# Designing an antibody Fv against a bacterial MoaD-related protein

The target is a bacterial molybdopterin cofactor biosynthesis MoaD-related C-terminal domain-containing protein.

Target sequence: MKRLELRNVPAKLIRGYLVSEFGGGEQPDGSVEGEGWVVRFEDGEPVRFGPHTVVPVLFVEIEGSEAGRATAFVIRRSLRGGG

Starting Fv (heavy chain H: and light chain L:, each numbered sequentially): VH: EVQLVESGGGLVQPGGSLRLSCAASGYTFLGYRMNWVRQAPGKGLEWVGWIDPATGTTTYAADFKRRFTFSLDTSKSTAYLQMNSLRAEDTAVYYCAKALFRYIISPDGMDVWGQGTLVTVSS VL: DIQMTQSPSSLSASVGDRVTITCSASQDIDGWINWYQQKPGKAPKVLIYFNLFLQSGVPSRFSGSGSGTDFTLTISSLQPEDFATYYCQQTDSSSRTFGQGTKVEIK

Predicted starting complex, target first:
């Protein structure tokens, strides 16, 4: 299992990439599944900096026989930055 | 072309203070954390910490948290390292280095480094 | 903090040799390890990130392997430009701990 820690990224964005670009199907629990891989999302404790800055934290967990390929996709997609 | 240029190093007495600058160009400054890494003469690399230009959030390695402070001037795409209460063991080349990822905190890496600036703490 | 222990501290090798450098983490780091090369008087440059991803422009003779706490950088056929100091770095936690370095020298 691979675990990524992201911030300032809603799970919806990563789910969208997996569904639209990596052959994933969104599940009722919010996970995304494809051939040999499952991606799960967990909200982490936000990081607080002063009274008006709260940075959301997201954990992305990737499992299965094809988890390496799915992890590479998420990492590669993230190198370009989504805006 | 992505470039990082450190400056502000020099000779300083023990107990003194010094501010280093890291001028960034060629990429979206607000998009990536800026790391500071130091290397004492003849020694290995030591991570000092990072600052996120978008939020101002910081993480320091434990040994530096009380004496070193990161700051920014986003209008100049510049990161600063303020060093206080300097000691001889702070003598090192100080590098800034750009984070690989915009959104990923862990894992991450440092894909572009500056040339470094030497800080010498001596009587 | 996660400690990274590199081995050996230095080695001597000839052009064409297969070189291996190991790095042990004080806890499982999930394969979140980077490898950097540093030549004298220069800033480090990343060779491999996350154990398996070769940085653009880095020759394929460099590779990373390992899992859990034990990781290896391999240079399959050492070239003259590969004489340098190599560092591992864990990126599993918010702290970014380096190994102490391995100097690769001409035999």
């Amino acid at each position: 299992m691979k675990r990524l820690e992201l911030r300032n990224v809603p799970a919806k964005l990563i789910r969208g990439y997996l569904v639209s670009e990596f052959g994933g199907g969104e599940q009722p629990d919010g996970s995304v599944e494809g051939e040999g891989w499952v991606v799960r999302f967990e909200d982490g404790e936000p990081v607080r900096f002063g009274p008006h800055t709260v940075v959301p934290v997201l954990f992305v967990e990737i499992e299965g026989s094809e988890a390496g390929r799915a992890t590479a996709f998420v990492i590669r997609r993230s190198l370009r930055g989504g805006g | 072309e992505v470039q990082l240029v450190e400056s502000g190093g020099g000779l300083v007495q023990p107990g003194g203070s010094l501010r280093l600058s890291c001028a960034a160009s060629g990429y979206t400054f607000l998009g990536y954390r800026m790391n500071w890494v130091r290397q004492a003469p003849g020694k290995g690399l030591e991570w000092v910490g990072w600052i996120d230009p978008a939020t101002g959030t910081t993480t320091y390695a434990a040994d530096f948290k009380r004496r070193f402070t990161f700051s920014l001037d986003t209008s100049k795409s510049t990161a600063y390292l303020q060093m206080n209460s300097l000691r001889a063991e702070d003598t090192a080349v100080y590098y800034c280095a750009k984070a690989l990822f915009r959104y990923i905190i862990s894992p991450d890496g440092m894909d572009v480094w500056g040339q470094g600036t030497l800080v010498t703490v001596s009587s | 903090d996660i400690q990274m222990t590199q081995s050996p501290s230095s080695l001597s090798a000839s052009v064409g040799d297969r070189v291996t450098i190991t790095c042990s983490a004080s806890q499982d780091i999930d394969g979140w390890i980077n490898w950097y090369q540093q030549k004298p008087g220069k800033a480090p440059k990343v060779l491999i990130y996350f154990n398996l991803f070769l940085q653009s422009g880095v020759p394929s003779r460099f590779s990373g392997s390992g899992s859990g706490t034990d990781f290896t950088l391999t240079i399959s056929s050492l070239q003259p430009e590969d004489f340098a100091t190599y560092y591992c770095q864990q990126t599993d936690s918010s702290s970014r701990t380096f190994g102490q370095g391995t100097k690769v020298e001409i035999k």

All structures and outcomes here were computed by prediction, and none was measured in an experiment.

## The heavy-chain loops at target R7, I75 and L79

The first variant changed D to L at position H:52, in CDR-H2, and was predicted to bind worse than the starting design. The aspartate had formed a salt bridge with target R7, which leucine cannot do. The variant could not be placed confidently on the target, and the edit was dropped.

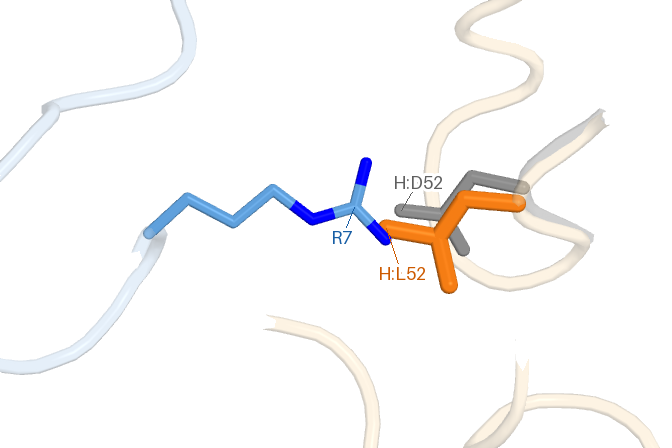
D to L at H:52, overlaid on the earlier pose near target R7, with the old side chain gray, the new one orange and target residues blue. These views use one predicted model apiece and draw its polar contacts as dashes; a bond that most other predictions lack is treated as absent in the text.

Changing G to A at H:31 (CDR-H1) together with F to S at H:101 (CDR-H3) scored far above the start, giving a new best design so far. H:31 made no stable contact before or after. H:F101 had rested against target I75 and L79, whereas serine only grazed L79, and H:I104 now packed there. Removing the ring may have let the loop settle, but neither edit was tested alone.

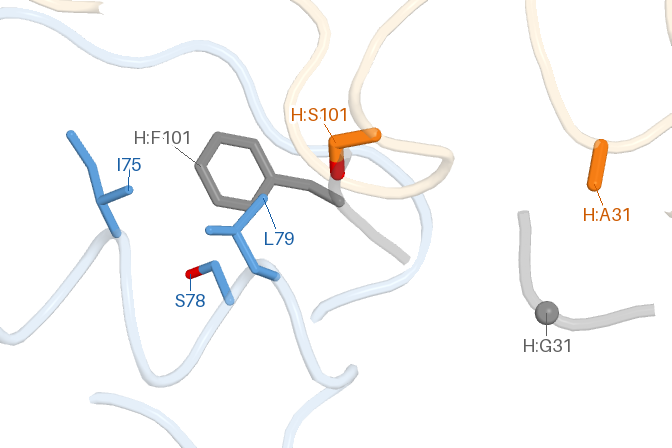
G to A at H:31 and F to S at H:101, with target I75, S78 and L79.

On that background, D to L at H:108, in CDR-H3, was predicted to bind far better and was carried forward. The aspartate had no steady partner, while leucine packed against target I75. Covering this hydrophobic helix residue, with no carboxylate to desolvate, probably helped. Nearby contacts also shifted: H:S106 replaced H:P107 against target L4, and L:F50 replaced L:W32 against target T71.

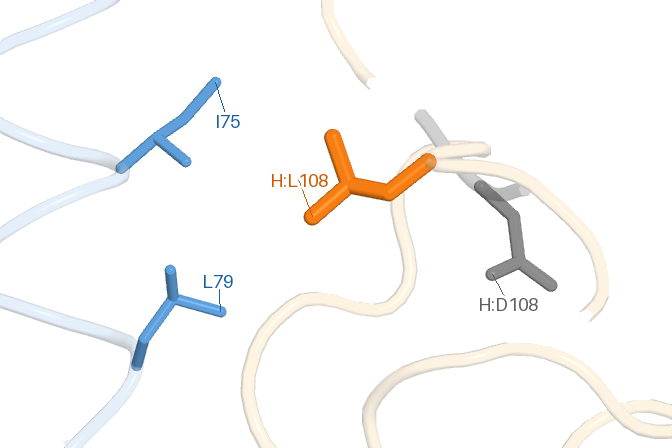
D to L at H:108, with target I75 and L79.

S to G at H:101 fell far below the best design so far. Both residues only brushed target L79, so their contacts do not explain the drop. Glycine may have made CDR-H3 too flexible.

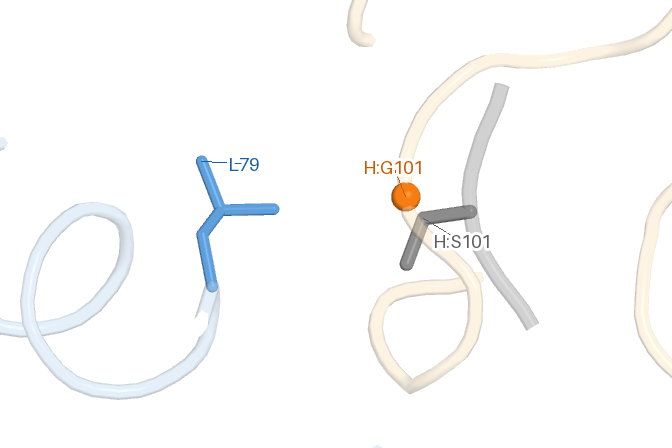
S to G at H:101, with target L79.

## CDR-H3 along the target strand, and flanking sites

With I to K at H:105, the design underperformed badly in silico. Isoleucine had made a backbone hydrogen bond with target E5 and lain against both E5 and R7. The lysine variant had no reliable pose. Its charge could attract E5, but might also be repelled by R7.

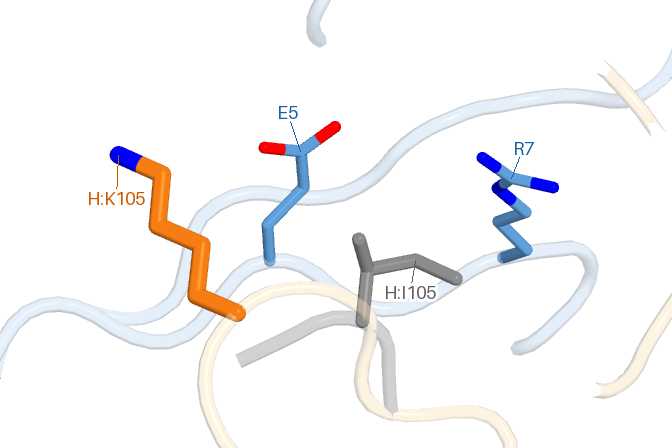
I to K at H:105, with target E5 and R7.

The next variant paired Y to W at H:103 with Y to M at L:49, a framework position, and was predicted to bind worse. Tryptophan kept the backbone hydrogen bond to target R7 and the contact with R80, but packed on R7 and N8 in place of V9. Methionine lost the tyrosine's contact with target L79, and H:L108 came off I75. Either edit could have been responsible.

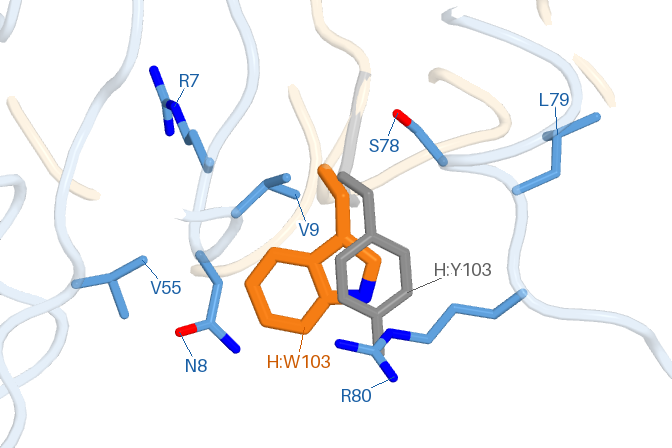
Y to W at H:103, with target R7, N8, V9, V55, S78, L79 and R80.

S to Y at H:106 scored far below the best design so far. Serine had touched target L4 and hydrogen-bonded to the backbone of E5. Tyrosine bonded to the backbone of R3 instead, lying against R3 and L4. A small polar side chain seems better suited to this edge of the strand.

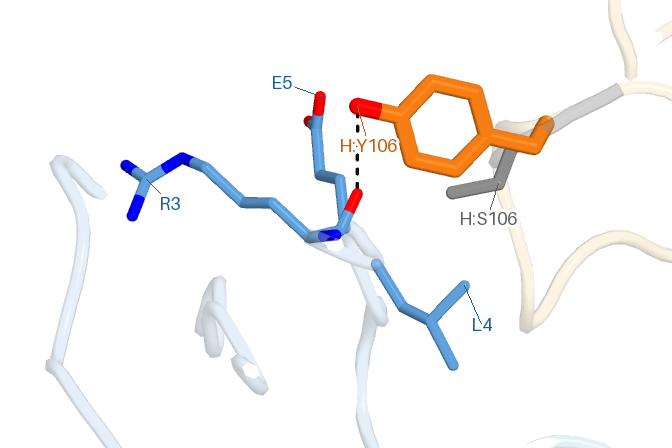
S to Y at H:106, with target R3, L4 and E5.

Predicted binding was far worse after I to E at H:105. Glutamate kept the backbone bond and the packing, and even added a salt bridge with target R7. However, it also put a negative charge against target E5. As with lysine, attraction to one neighbor probably came with repulsion from the other.

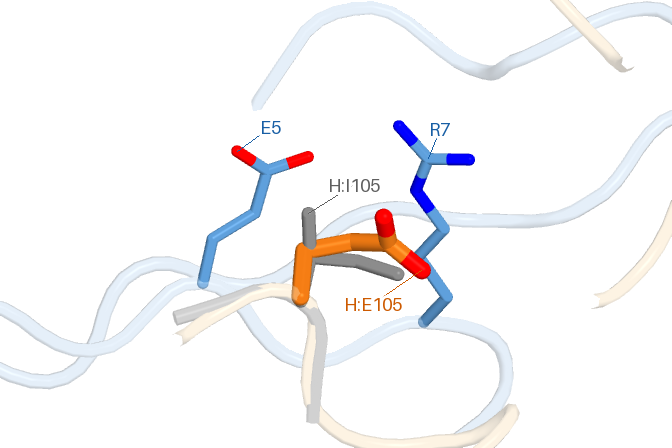
I to E at H:105, with target E5 and R7.

In CDR-H2, T to W at H:55 underperformed by a wide margin in silico. Threonine had touched target V47, and tryptophan extended that contact to E45 and P46. The broader footprint does not account for the loss, though accommodating the ring may have strained the fit.

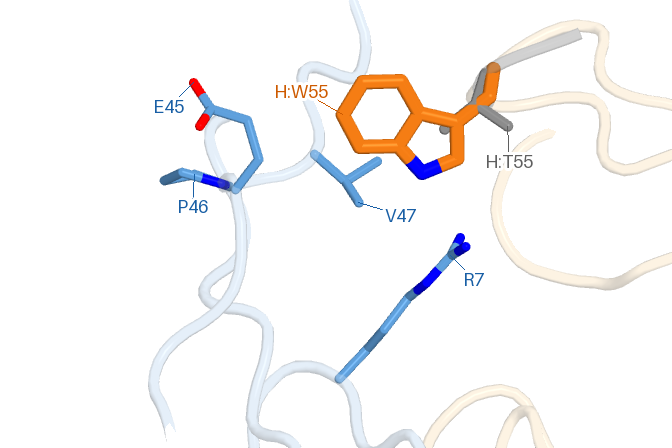
T to W at H:55, with target R7, E45, P46 and V47.

Combining D to S at H:52 with L to P at H:108 scored far below the best design so far. No dependable pose emerged. The edits removed the charge that paired with target R7 and the leucine that covered I75, and proline also restricts the backbone. Their separate costs are unknown.

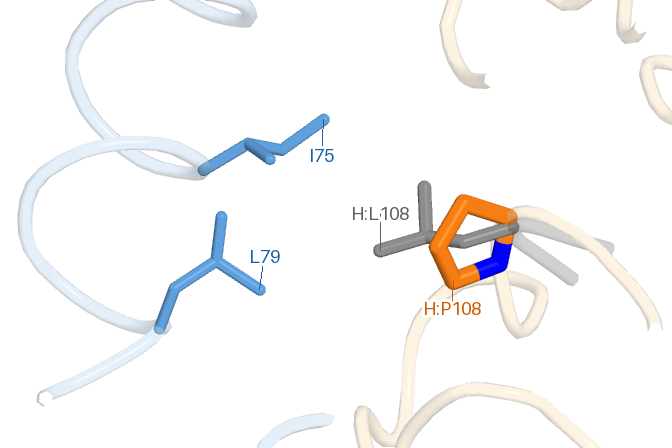
L to P at H:108, overlaid on the earlier pose near target I75 and L79.

I to R at H:105, made with F to N at L:50 in CDR-L2, was predicted to bind far worse. Its placement was also uncertain. Arginine again brought charge to the site beside target E5 and R7, while asparagine replaced a ring that had covered target T71, A72 and I75. Both changes could have contributed.

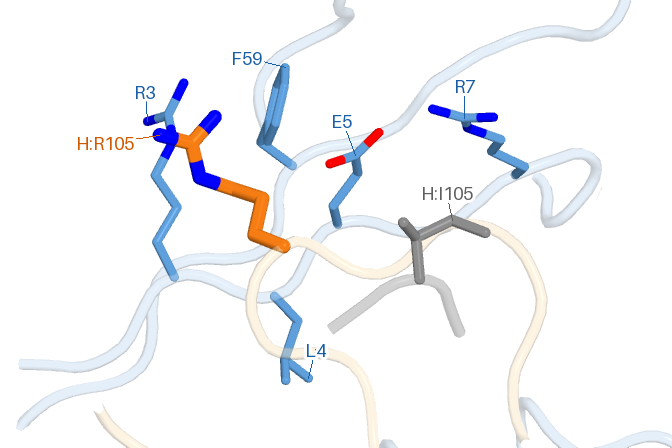
I to R at H:105, overlaid on the earlier pose near target R3, L4, E5, R7 and F59.

Reversing a charge, R to D at H:102, scored far below the best design so far. Arginine had only skimmed target R7 and F49, and aspartate skimmed R7 alone. Elsewhere, H:I104 lost target I75 and L:F53 lost A72, although L:W32 gained I75. The arginine may therefore have mattered indirectly, by supporting the loop's shape.

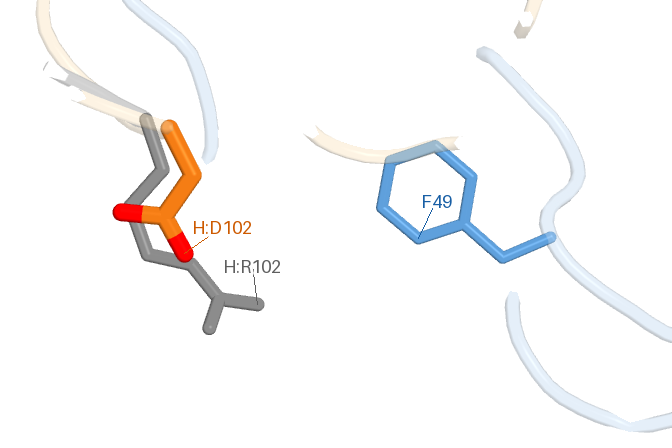
R to D at H:102, with target F49.

## The target helix and the interface rim

F to L at L:50 was predicted to bind far worse. Phenylalanine had spanned target T71, A72 and I75, but leucine reached only I75. L:F53 also slipped off I75, and H:S106 lost its hydrogen bond to target E5. Hydrophobicity alone seems insufficient here, where a broad, flat ring can cover a whole helical turn.

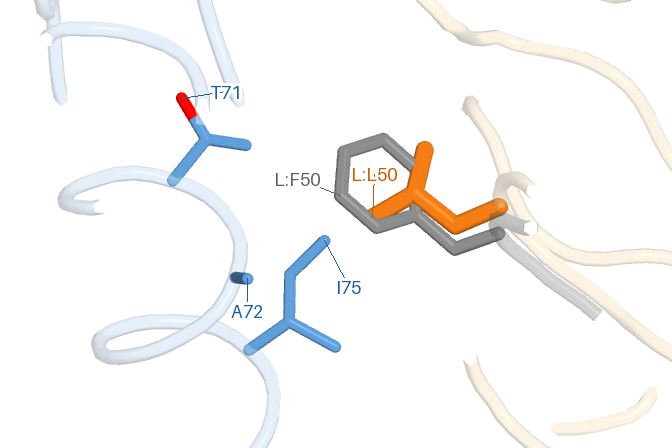
F to L at L:50, with target T71, A72 and I75.

L to M at H:30, in CDR-H1, scored about level with the best design so far and was not kept. Both side chains leaned on target F49, suggesting that either hydrophobic residue can serve.

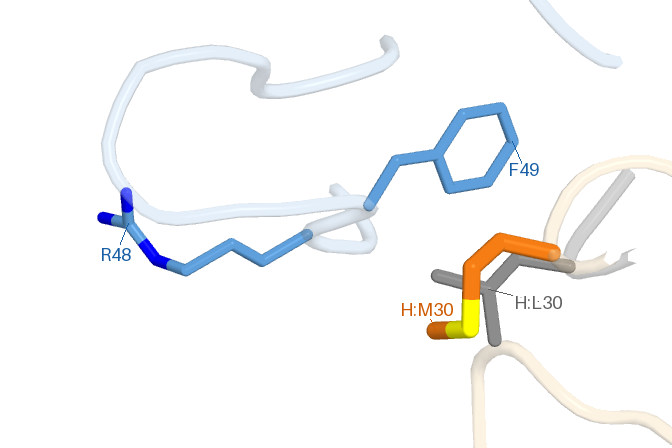
L to M at H:30, with target R48 and F49.

In CDR-L3, D to R at L:92 left predicted binding essentially unchanged and was also set aside. Neither residue held a steady contact with the target, which may explain why the charge reversal was tolerated.

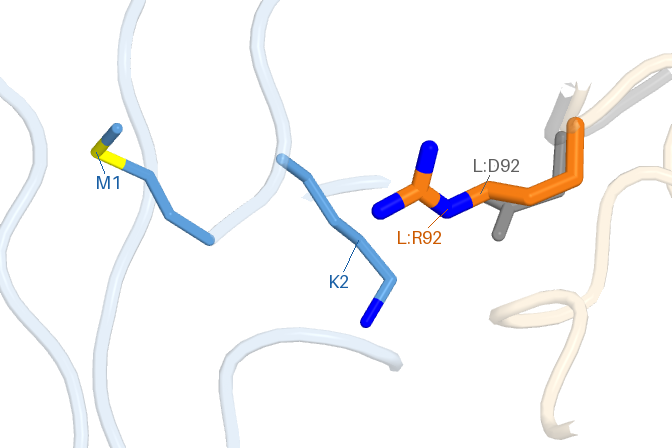
D to R at L:92, with target M1 and K2.

Y to E at L:49 together with F to L at L:50 underperformed heavily in silico. Glutamate gave up the contact with target L79, leucine again reached only I75, and H:L108 lost its hold on I75. Because the L:50 edit had caused a large drop on its own, the glutamate's effect could not be judged.

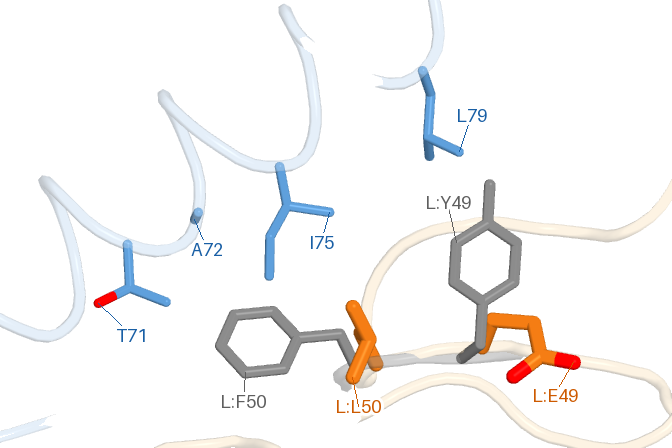
Y to E at L:49 and F to L at L:50, with target T71, A72, I75 and L79.

Y to I at L:49 scored above the best design so far and was kept. Tyrosine had packed against target L79, whereas isoleucine made only glancing contact, so the contacts do not explain the gain. A smaller hydrophobic residue may leave neighboring side chains more room. H:S106 lost target L4 here, as it had in both neutral and poorer variants, so that contact appears dispensable.

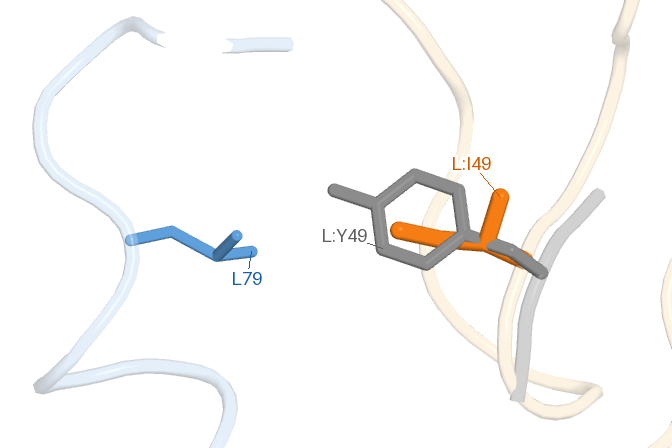
Y to I at L:49, with target L79.

## The resulting interface

The best design overall carried G to A at H:31, F to S at H:101, D to L at H:108 and Y to I at L:49. It was predicted to bind far better than the start, with a confidently modelled interface.

Final sequence: VH: EVQLVESGGGLVQPGGSLRLSCAASGYTFLAYRMNWVRQAPGKGLEWVGWIDPATGTTTYAADFKRRFTFSLDTSKSTAYLQMNSLRAEDTAVYYCAKALSRYIISPLGMDVWGQGTLVTVSS VL: DIQMTQSPSSLSASVGDRVTITCSASQDIDGWINWYQQKPGKAPKVLIIFNLFLQSGVPSRFSGSGSGTDFTLTISSLQPEDFATYYCQQTDSSSRTFGQGTKVEIK

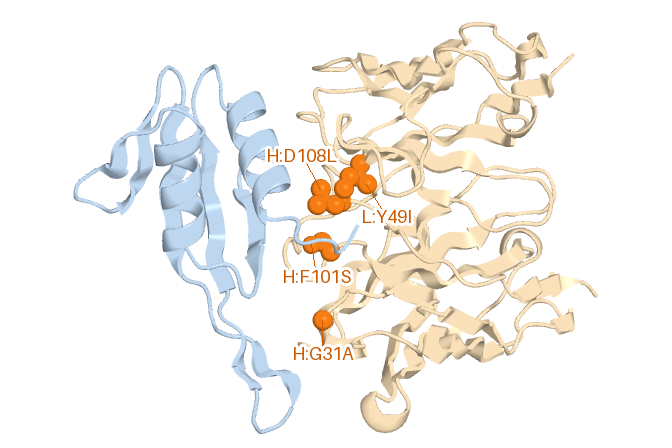
The final complex, with the target pale blue, the binder pale orange and the side chains that differ from the start as orange spheres.

Along the target's N-terminal strand, the predictions favor backbone pairing of H:Y103 with R7 and H:I105 with E5. They also favor an uncharged, hydrophobic residue at H:105, a small hydrogen-bonding one at H:106, and an acid at H:52 to meet target R7.

At the target helix, they favor hydrophobic cover centered on I75, supplied by H:I104, H:L108 and the aromatic rings of L:F50 and L:F53. Near target L79, the preferred design had serine at H:101 and isoleucine at L:49. At the rim, leucine or methionine at H:30 suited target F49, while L:D30 and L:W32 engaged the target's N-terminus in the final model.

The predictions argue against charge at H:105, bulky aromatics at H:55 or H:106, glycine at H:101, aspartate at H:102 and loss of the ring at L:50. An extra salt bridge or a wider footprint was not enough to improve predicted binding.